# Recognition of a bacterial DUF2164 protein by a minibinder

The target was a bacterial DUF2164 domain-containing protein. Its site was largely helical, a cluster of aromatic and aliphatic side chains bordered by charged ones.

Target sequence: MSGLKRAWDILSDEQRQVALDDIIAFFYEKRDEKIGVIAANEILDFFLQSGGKYCYKKGVDDAKKILKQRYEDLEVDLDLLWNAK

Starting 87-residue minibinder: MNLKELQEFLRKSIELAESIAEKYGEDSGISVLYFALYPAAEMINPEYGDVSAEEVMEVADEIEELERKGASLDDVIELIEERFGLN

Computed backbone of the complex, before any changes:
Amino acid sequence: MSGLKRAWDILSDEQRQVALDDIIAFFYEKRDEKIGVIAANEILDFFLQSGGKYCYKKGVDDAKKILKQRYEDLEVDLDLLWNAK
Amino acid sequence: MNLKELQEFLRKSIELAESIAEKYGEDSGISVLYFALYPAAEMINPEYGDVSAEEVMEVADEIEELERKGASLDDVIELIEERFGLN
Repeated sequence: MSGLKRAWDILSDEQRQVALDDIIAFFYEKRDEKIGVIAANEILDFFLQSGGKYCYKKGVDDAKKILKQRYEDLEVDLDLLWNAK
Repeated sequence: MNLKELQEFLRKSIELAESIAEKYGEDSGISVLYFALYPAAEMINPEYGDVSAEEVMEVADEIEELERKGASLDDVIELIEERFGLN
């Protein structure tokens, strides 16, 4: 167990259990395959460590889109305030 | 995620799939690759324009077809490597 894995592990115990249950359910439902908790943990840790940065990047990109839209909306609102009278 | 980042993610996913196959069986390794395509598709940012989520999910359908034909883990890995230029 390494400190680098801990740095990327942002899930609460409850969130982790939900994610593990979801992974196990996916394999059972989609693949007709019953995996154990140890395998599910390995898969989850991989996606947190390796996929997490891409999820973070997408989240930042999405937040930037929201900020841009809000900024544009604010400019429109200021124009409307001045001109709507 | 752009194409280059997708390639990096898929190379690591292949490593995981091989490790899982060694521990739990070849079918489990194939299932890991099938599973990895779902979050990969969600992480694609279409604004980059070099790869689409649809292209990623098409490969998931192709894995299902390969399995119906009795494909090995190596066959699935080859499909992914050729489709996304990992070799």

All structures and binding changes here were computational predictions rather than observations. Each round made substitutions in the binder and ranked the variant against the running best, which only an improvement could displace.

## Around target Phe46 and Phe47

Round 1 made p.Ser13Ala in helix 1, where serine lay against target Phe46. Predicted binding held. Alanine kept that contact, suggesting that the hydroxyl contributed little.

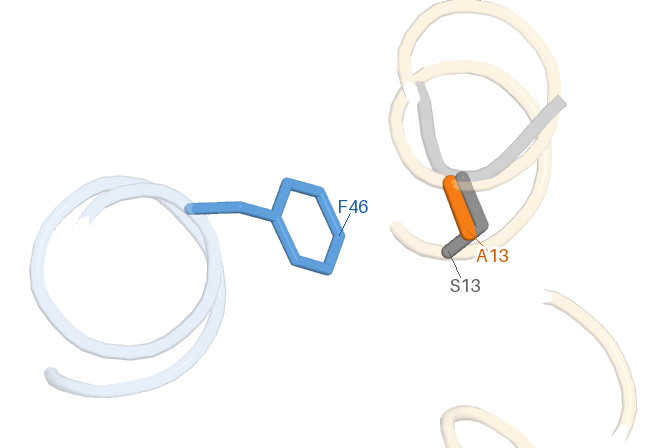
Binder p.Ser13Ala beside target Phe46, with the old side chain gray, the new one orange and the target residue blue. Throughout, dashed lines are the polar contacts of just the one model drawn; only those that persist from model to model count as bonds in the text.

Round 2 combined p.Glu8Tyr and p.Ser13Tyr in helix 1 with p.Ser28Lys and p.Glu42Trp in helix 2. The original residues had, respectively, bonded to target Lys53 and Tyr54, touched Phe46, hydrogen-bonded to Glu33 and grazed Lys58. In short, binding was likely unchanged. Tyr13 reached target Phe46 and Phe47, Lys28 met Ile35, and Trp42 covered Cys55 and Lys58. Added packing may have offset the lost polar bonds.

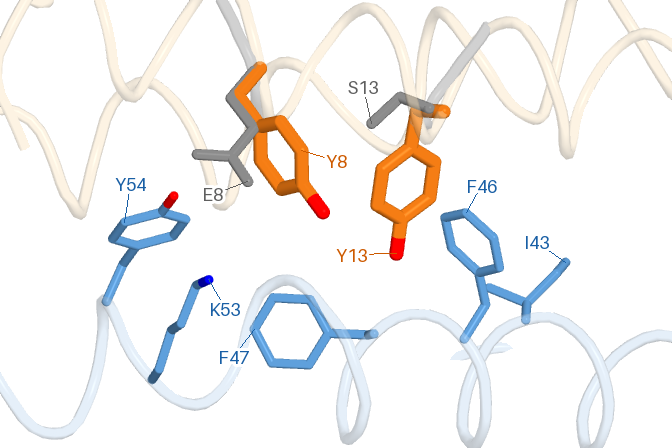
Binder p.Ser13Tyr and p.Glu8Tyr with target Phe46, Phe47, Lys53 and Tyr54.

Round 3 tried p.Lys12Ala, removing a helix 1 lysine that rested on target Phe46 near the like-charged Lys53. The target was expected to be held equally tightly. Alanine still touched Phe46, so the long side chain seemed dispensable.

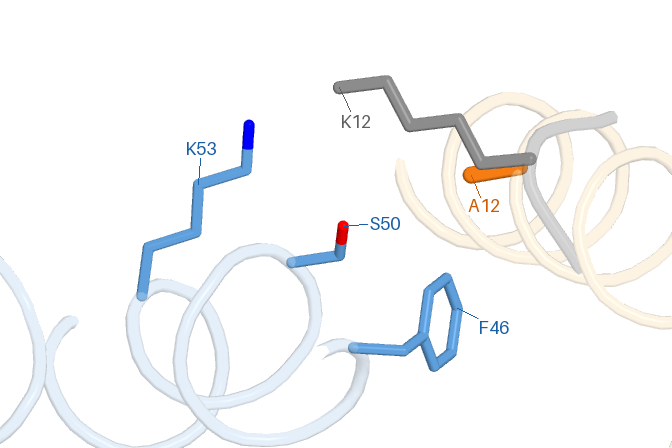
Binder p.Lys12Ala with target Phe46, Ser50 and Lys53.

Round 4 brought together p.Glu8Asp, p.Lys23Arg, p.Val32Leu and p.Tyr34Glu. Glu8 and Lys23 had formed salt bridges with target Lys53 and Glu42; in helix 2, Val32 had touched target Ile43, and Tyr34 target Phe26 and Arg31. Together, the substitutions appeared to disfavor predicted binding. No reliable bound arrangement emerged. Exchanging an aromatic ring for a charge beside Phe26 was one possible cause.

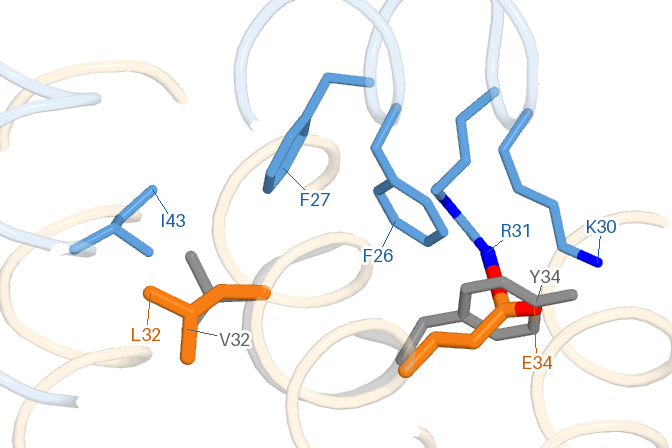
Binder p.Tyr34Glu and p.Val32Leu with target Phe26, Arg31 and Ile43.

Round 5 introduced p.Ala36Met in helix 2, where alanine touched target Phe47. Predicted binding improved, and the variant became the running best. Methionine reached target Phe46 instead, while binder Met43 picked up Phe47. The flexible, nonpolar chain probably filled space beside the rings that a methyl group had left open.

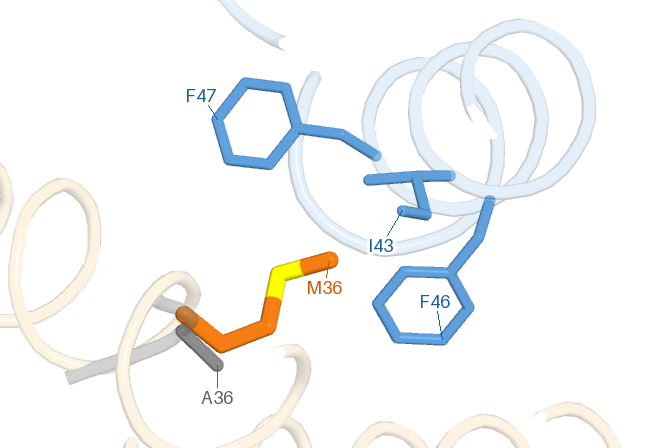
Binder p.Ala36Met with target Ile43, Phe46 and Phe47.

## The polar borders and binder helix 1

Round 6 combined p.Glu5Ile, p.Lys12Phe, p.Ser31Glu and p.Met43Gly. Glu5 had paired with target Lys57, Lys12 had touched Phe46, Ser31 had hydrogen-bonded to target Arg31 and Glu33, and Met43 had nestled against target Phe47, Tyr54 and Cys55. The verdict was likely far worse binding. The binder could not be placed with confidence. Lost methionine packing and a new negative charge near Glu33 were plausible causes, neither tested alone.

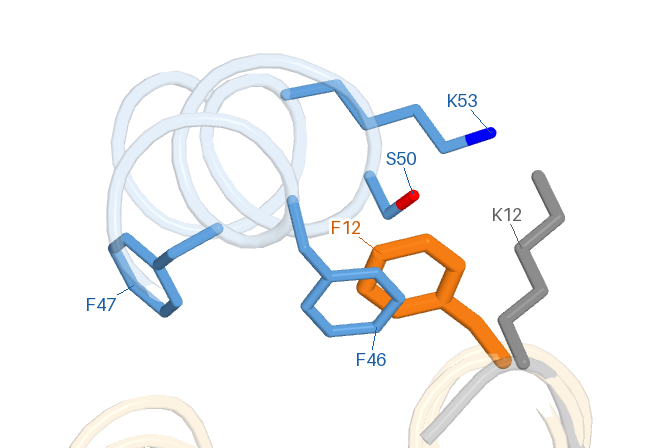
Binder p.Lys12Phe, laid onto the earlier design's pose, with target Phe46, Phe47, Ser50 and Lys53.

Round 7 made p.Asp27Arg in helix 2, where aspartate only brushed target Glu33. The target was predicted to be held more tightly, and the substitution was carried forward. Arginine hydrogen-bonded to the backbone of target Arg31 despite their like charges. That bond, and the removal of an acid near Glu33, probably accounted for the gain.

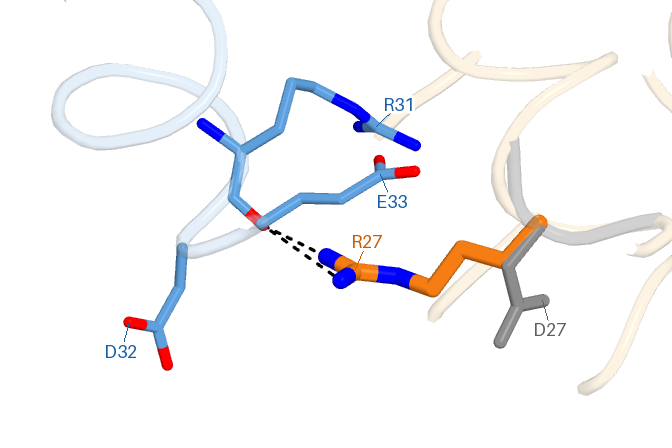
Binder p.Asp27Arg with target Arg31, Asp32 and Glu33.

Round 8 tested p.Ser13Tyr, again replacing the serine against target Phe46. On its own, it appeared to disfavor modelled binding strongly. Tyrosine contacted target Phe46 and Phe47, but binder Phe9 and Met36 lost Phe46, suggesting crowding. Round 2 may have tolerated the ring because position 36 was still alanine, or because other substitutions compensated.

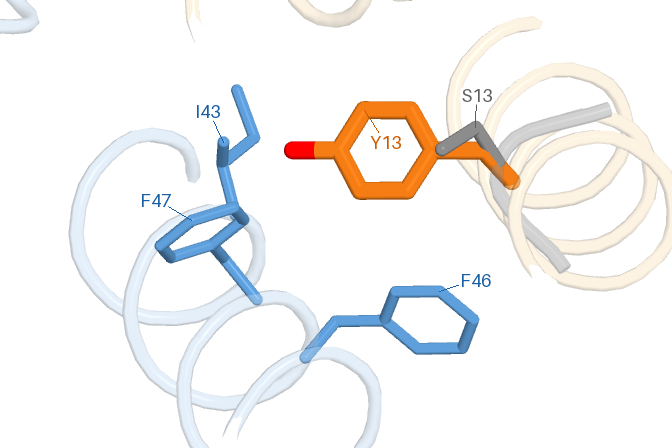
Binder p.Ser13Tyr with target Ile43, Phe46 and Phe47.

Round 9 placed p.Glu5Phe in helix 1, where glutamate lay against target Tyr54 and formed a salt bridge with Lys57. Predicted binding worsened greatly. Phenylalanine found no lasting contact, and binder Asn45 lost its hydrogen bond to target Asp61. The ring apparently offered nothing to replace the charge pair.

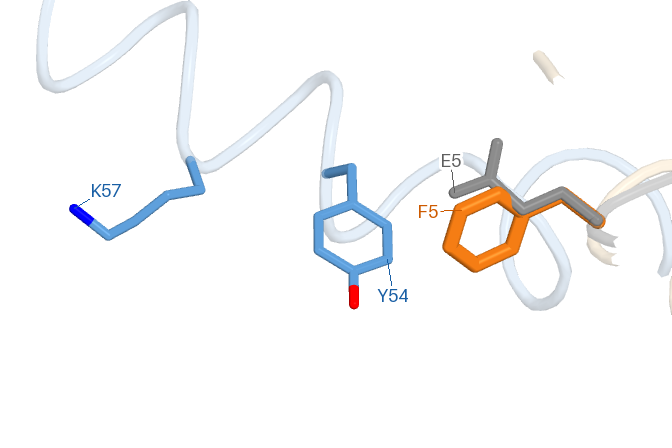
Binder p.Glu5Phe with target Tyr54 and Lys57.

Round 10 tried p.Arg27Tyr, replacing the arginine bonded to the backbone of target Arg31. In brief, there was likely no change in binding, and arginine stayed. Tyrosine kept the backbone bond and leaned on target Arg31 and Glu33, suggesting that positive charge was not essential here.

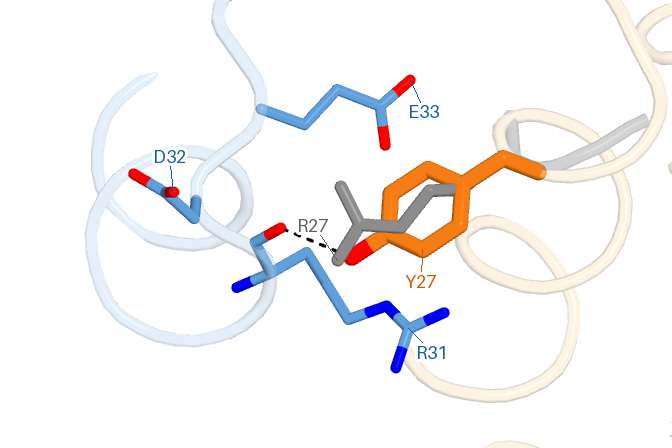
Binder p.Arg27Tyr with target Arg31, Asp32 and Glu33.

## The flanks at target Phe26 and Tyr54

Round 11 combined p.Val32Leu, p.Tyr34Lys, p.Glu42Asp and p.Tyr48Phe. Val32 had touched target Ile43, and Tyr34 target Phe26 and Arg31; binder Glu42 had skimmed target Lys58, and loop residue Tyr48 had hydrogen-bonded to target Lys57. The target was expected to be held far more weakly. No dependable complex was available to explain why. Round 4 had also included Leu32 and removed Tyr34, casting suspicion on both changes without separating them.

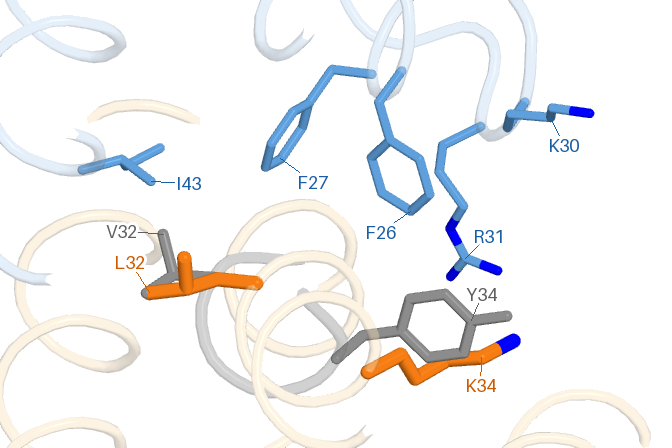
Binder p.Tyr34Lys and p.Val32Leu with target Phe26, Arg31 and Ile43.

Round 12 made p.Met1Ala at the amino terminus, where methionine rested on target Tyr54. By itself, it appeared to disfavor computed binding strongly. Alanine still touched Tyr54, but binder Phe9 and Met43 lost target Phe47, and binder Tyr24 lost its hydrogen bond to target Glu42. The binder may have shifted, although the local contact did not explain so large an effect.

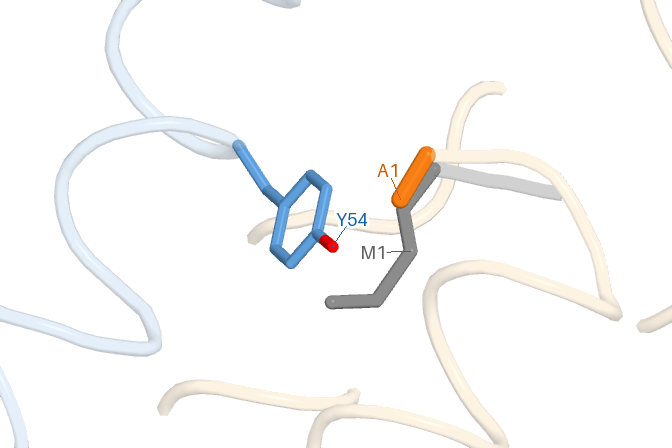
Binder p.Met1Ala with target Tyr54.

Round 13 tested p.Glu5Ile alone, replacing the glutamate that engaged target Tyr54 and Lys57. Predicted binding worsened sharply. Isoleucine retained Tyr54 but lost Lys57, and the bond from binder Asn45 to target Asp61 again disappeared. As with phenylalanine, the missing salt bridge was the likely cause.

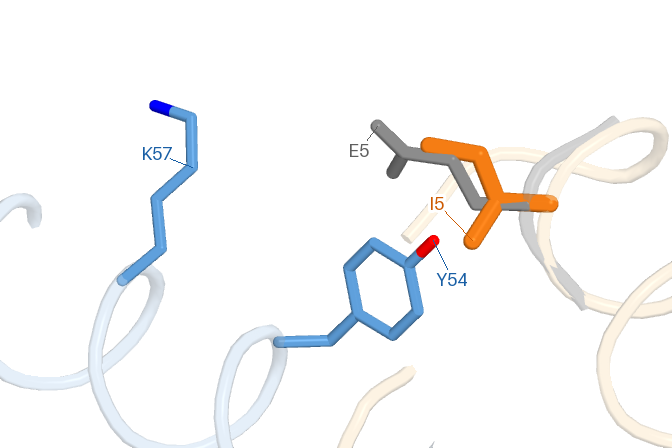
Binder p.Glu5Ile with target Tyr54 and Lys57.

Round 14 joined p.Ser28Asp, p.Phe35Leu and p.Tyr38Trp in helix 2 with p.Ile44Val in the following loop. Ser28 had hydrogen-bonded to target Glu33, and Phe35 had sat among target Ile23, Phe26, Phe27 and Ile43. Tyr38 had touched target Phe26, and Ile44 had grazed Lys58. The upshot was likely worse binding. Trp38 added target Lys30, but Leu35 lost both target isoleucines and Asp28 faced the like-charged Glu33. Thinner packing and repulsion may both have contributed.

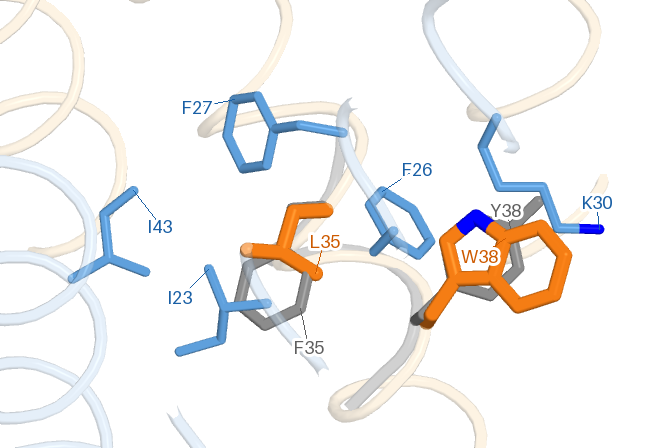
Binder p.Phe35Leu and p.Tyr38Trp with target Ile23, Phe26, Phe27, Lys30 and Ile43.

## The surface around target Ile43

Round 15 combined p.Glu8Leu, p.Leu16Tyr and p.Ile20Phe in helix 1 with p.Glu67His in helix 3. Glu8 by then only brushed target Tyr54. Leu16 touched target Ile43 and Phe46, Ile20 touched target Glu42, and Glu67 formed a salt bridge with target Arg31. The target was predicted to be held more tightly, and all four entered the running best.

Tyr16 preserved the leucine's packing and added hydrogen bonds to the backbone of target Glu42 and Ile43. Phe20 settled against target Ala39 and Ile43, His67 hydrogen-bonded to target Arg31, and Leu8 remained peripheral. The helix 1 aromatics plausibly fitted this surface better, though no variant isolated their contribution.

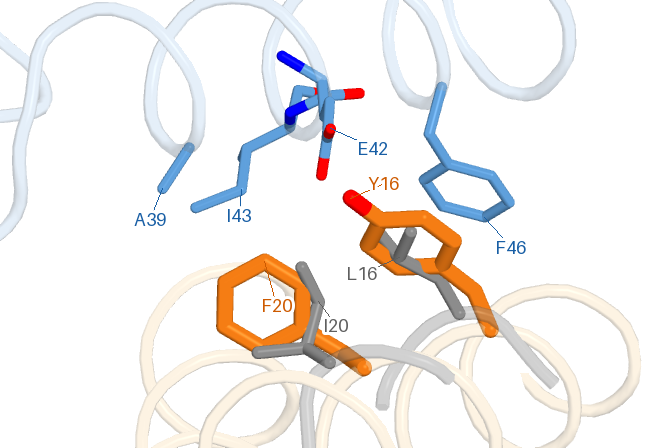
Binder p.Leu16Tyr and p.Ile20Phe with target Ala39, Glu42, Ile43 and Phe46.

Round 16 applied p.Ser13Met, p.Tyr16Val, p.Phe20Glu and p.Arg27Asn. Ser13 had touched target Phe46, Tyr16 and Phe20 had shared target Ile43, and Arg27 had bonded to target Arg31 and, by now, Glu33. Together, the substitutions appeared to disfavor predicted binding heavily. The bound geometry was uncertain, but removing aromatic rings and bringing a charge to a nonpolar patch could have undermined it.

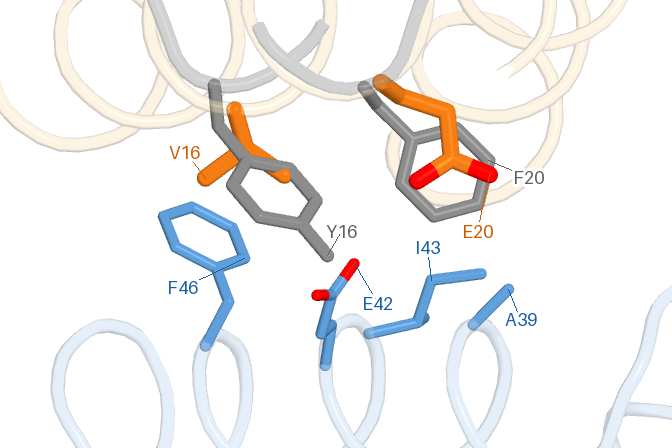
Binder p.Tyr16Val and p.Phe20Glu with target Ala39, Glu42, Ile43 and Phe46.

Round 17 combined p.Glu5Leu, p.Phe35Met, p.Glu42Lys and p.Glu47Thr. Glu5 had paired with target Lys57, Phe35 had occupied the cluster around target Phe27, and binder Glu42 and Glu47 had lightly contacted target Lys58 and Lys65. Predicted binding worsened greatly. Met35 lost Phe27, and the other new residues made no stable contacts. Losing the Glu5 salt bridge may have sufficed, judging by rounds 9 and 13.

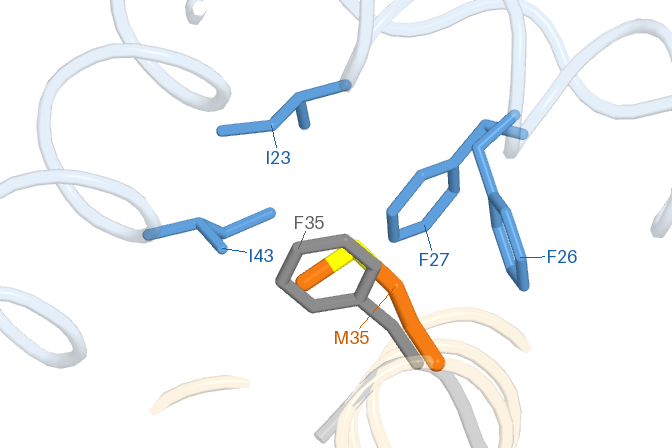
Binder p.Phe35Met with target Ile23, Phe26, Phe27 and Ile43.

## The interface as a whole

The overall best was the round 15 design, carrying p.Glu8Leu, p.Leu16Tyr, p.Ile20Phe, p.Asp27Arg, p.Ala36Met and p.Glu67His. Its predicted binding ranked far above that of the start, and its interface was confidently modelled.

Final sequence: MNLKELQLFLRKSIEYAESFAEKYGERSGISVLYFMLYPAAEMINPEYGDVSAEEVMEVADEIEELHRKGASLDDVIELIEERFGLN

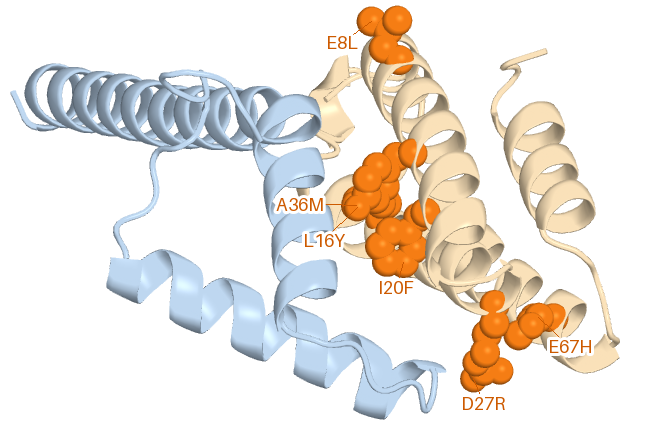
The whole final complex, with the target pale blue, the binder pale orange and side chains differing from the start as orange spheres.

The predictions favored broad nonpolar coverage of target Phe26, Phe27, Ile43, Phe46 and Phe47. On the binder, this meant methionine at 36 and, on evidence from combined substitutions only, aromatics at 16, 20, 34 and 35 and methionine at 43. At the borders, they favored binder Met1 against target Tyr54, glutamate at 5 to pair with target Lys57, and a long hydrogen-bond donor at 27 to reach the backbone of target Arg31.

Binder positions 12 and 13 tolerated alanine. The predictions argued against a bulky ring at 13 alongside Met36, a nonpolar residue at 5, a shortened side chain at 1 and, less certainly, a charge at 34 or acids facing target Glu33.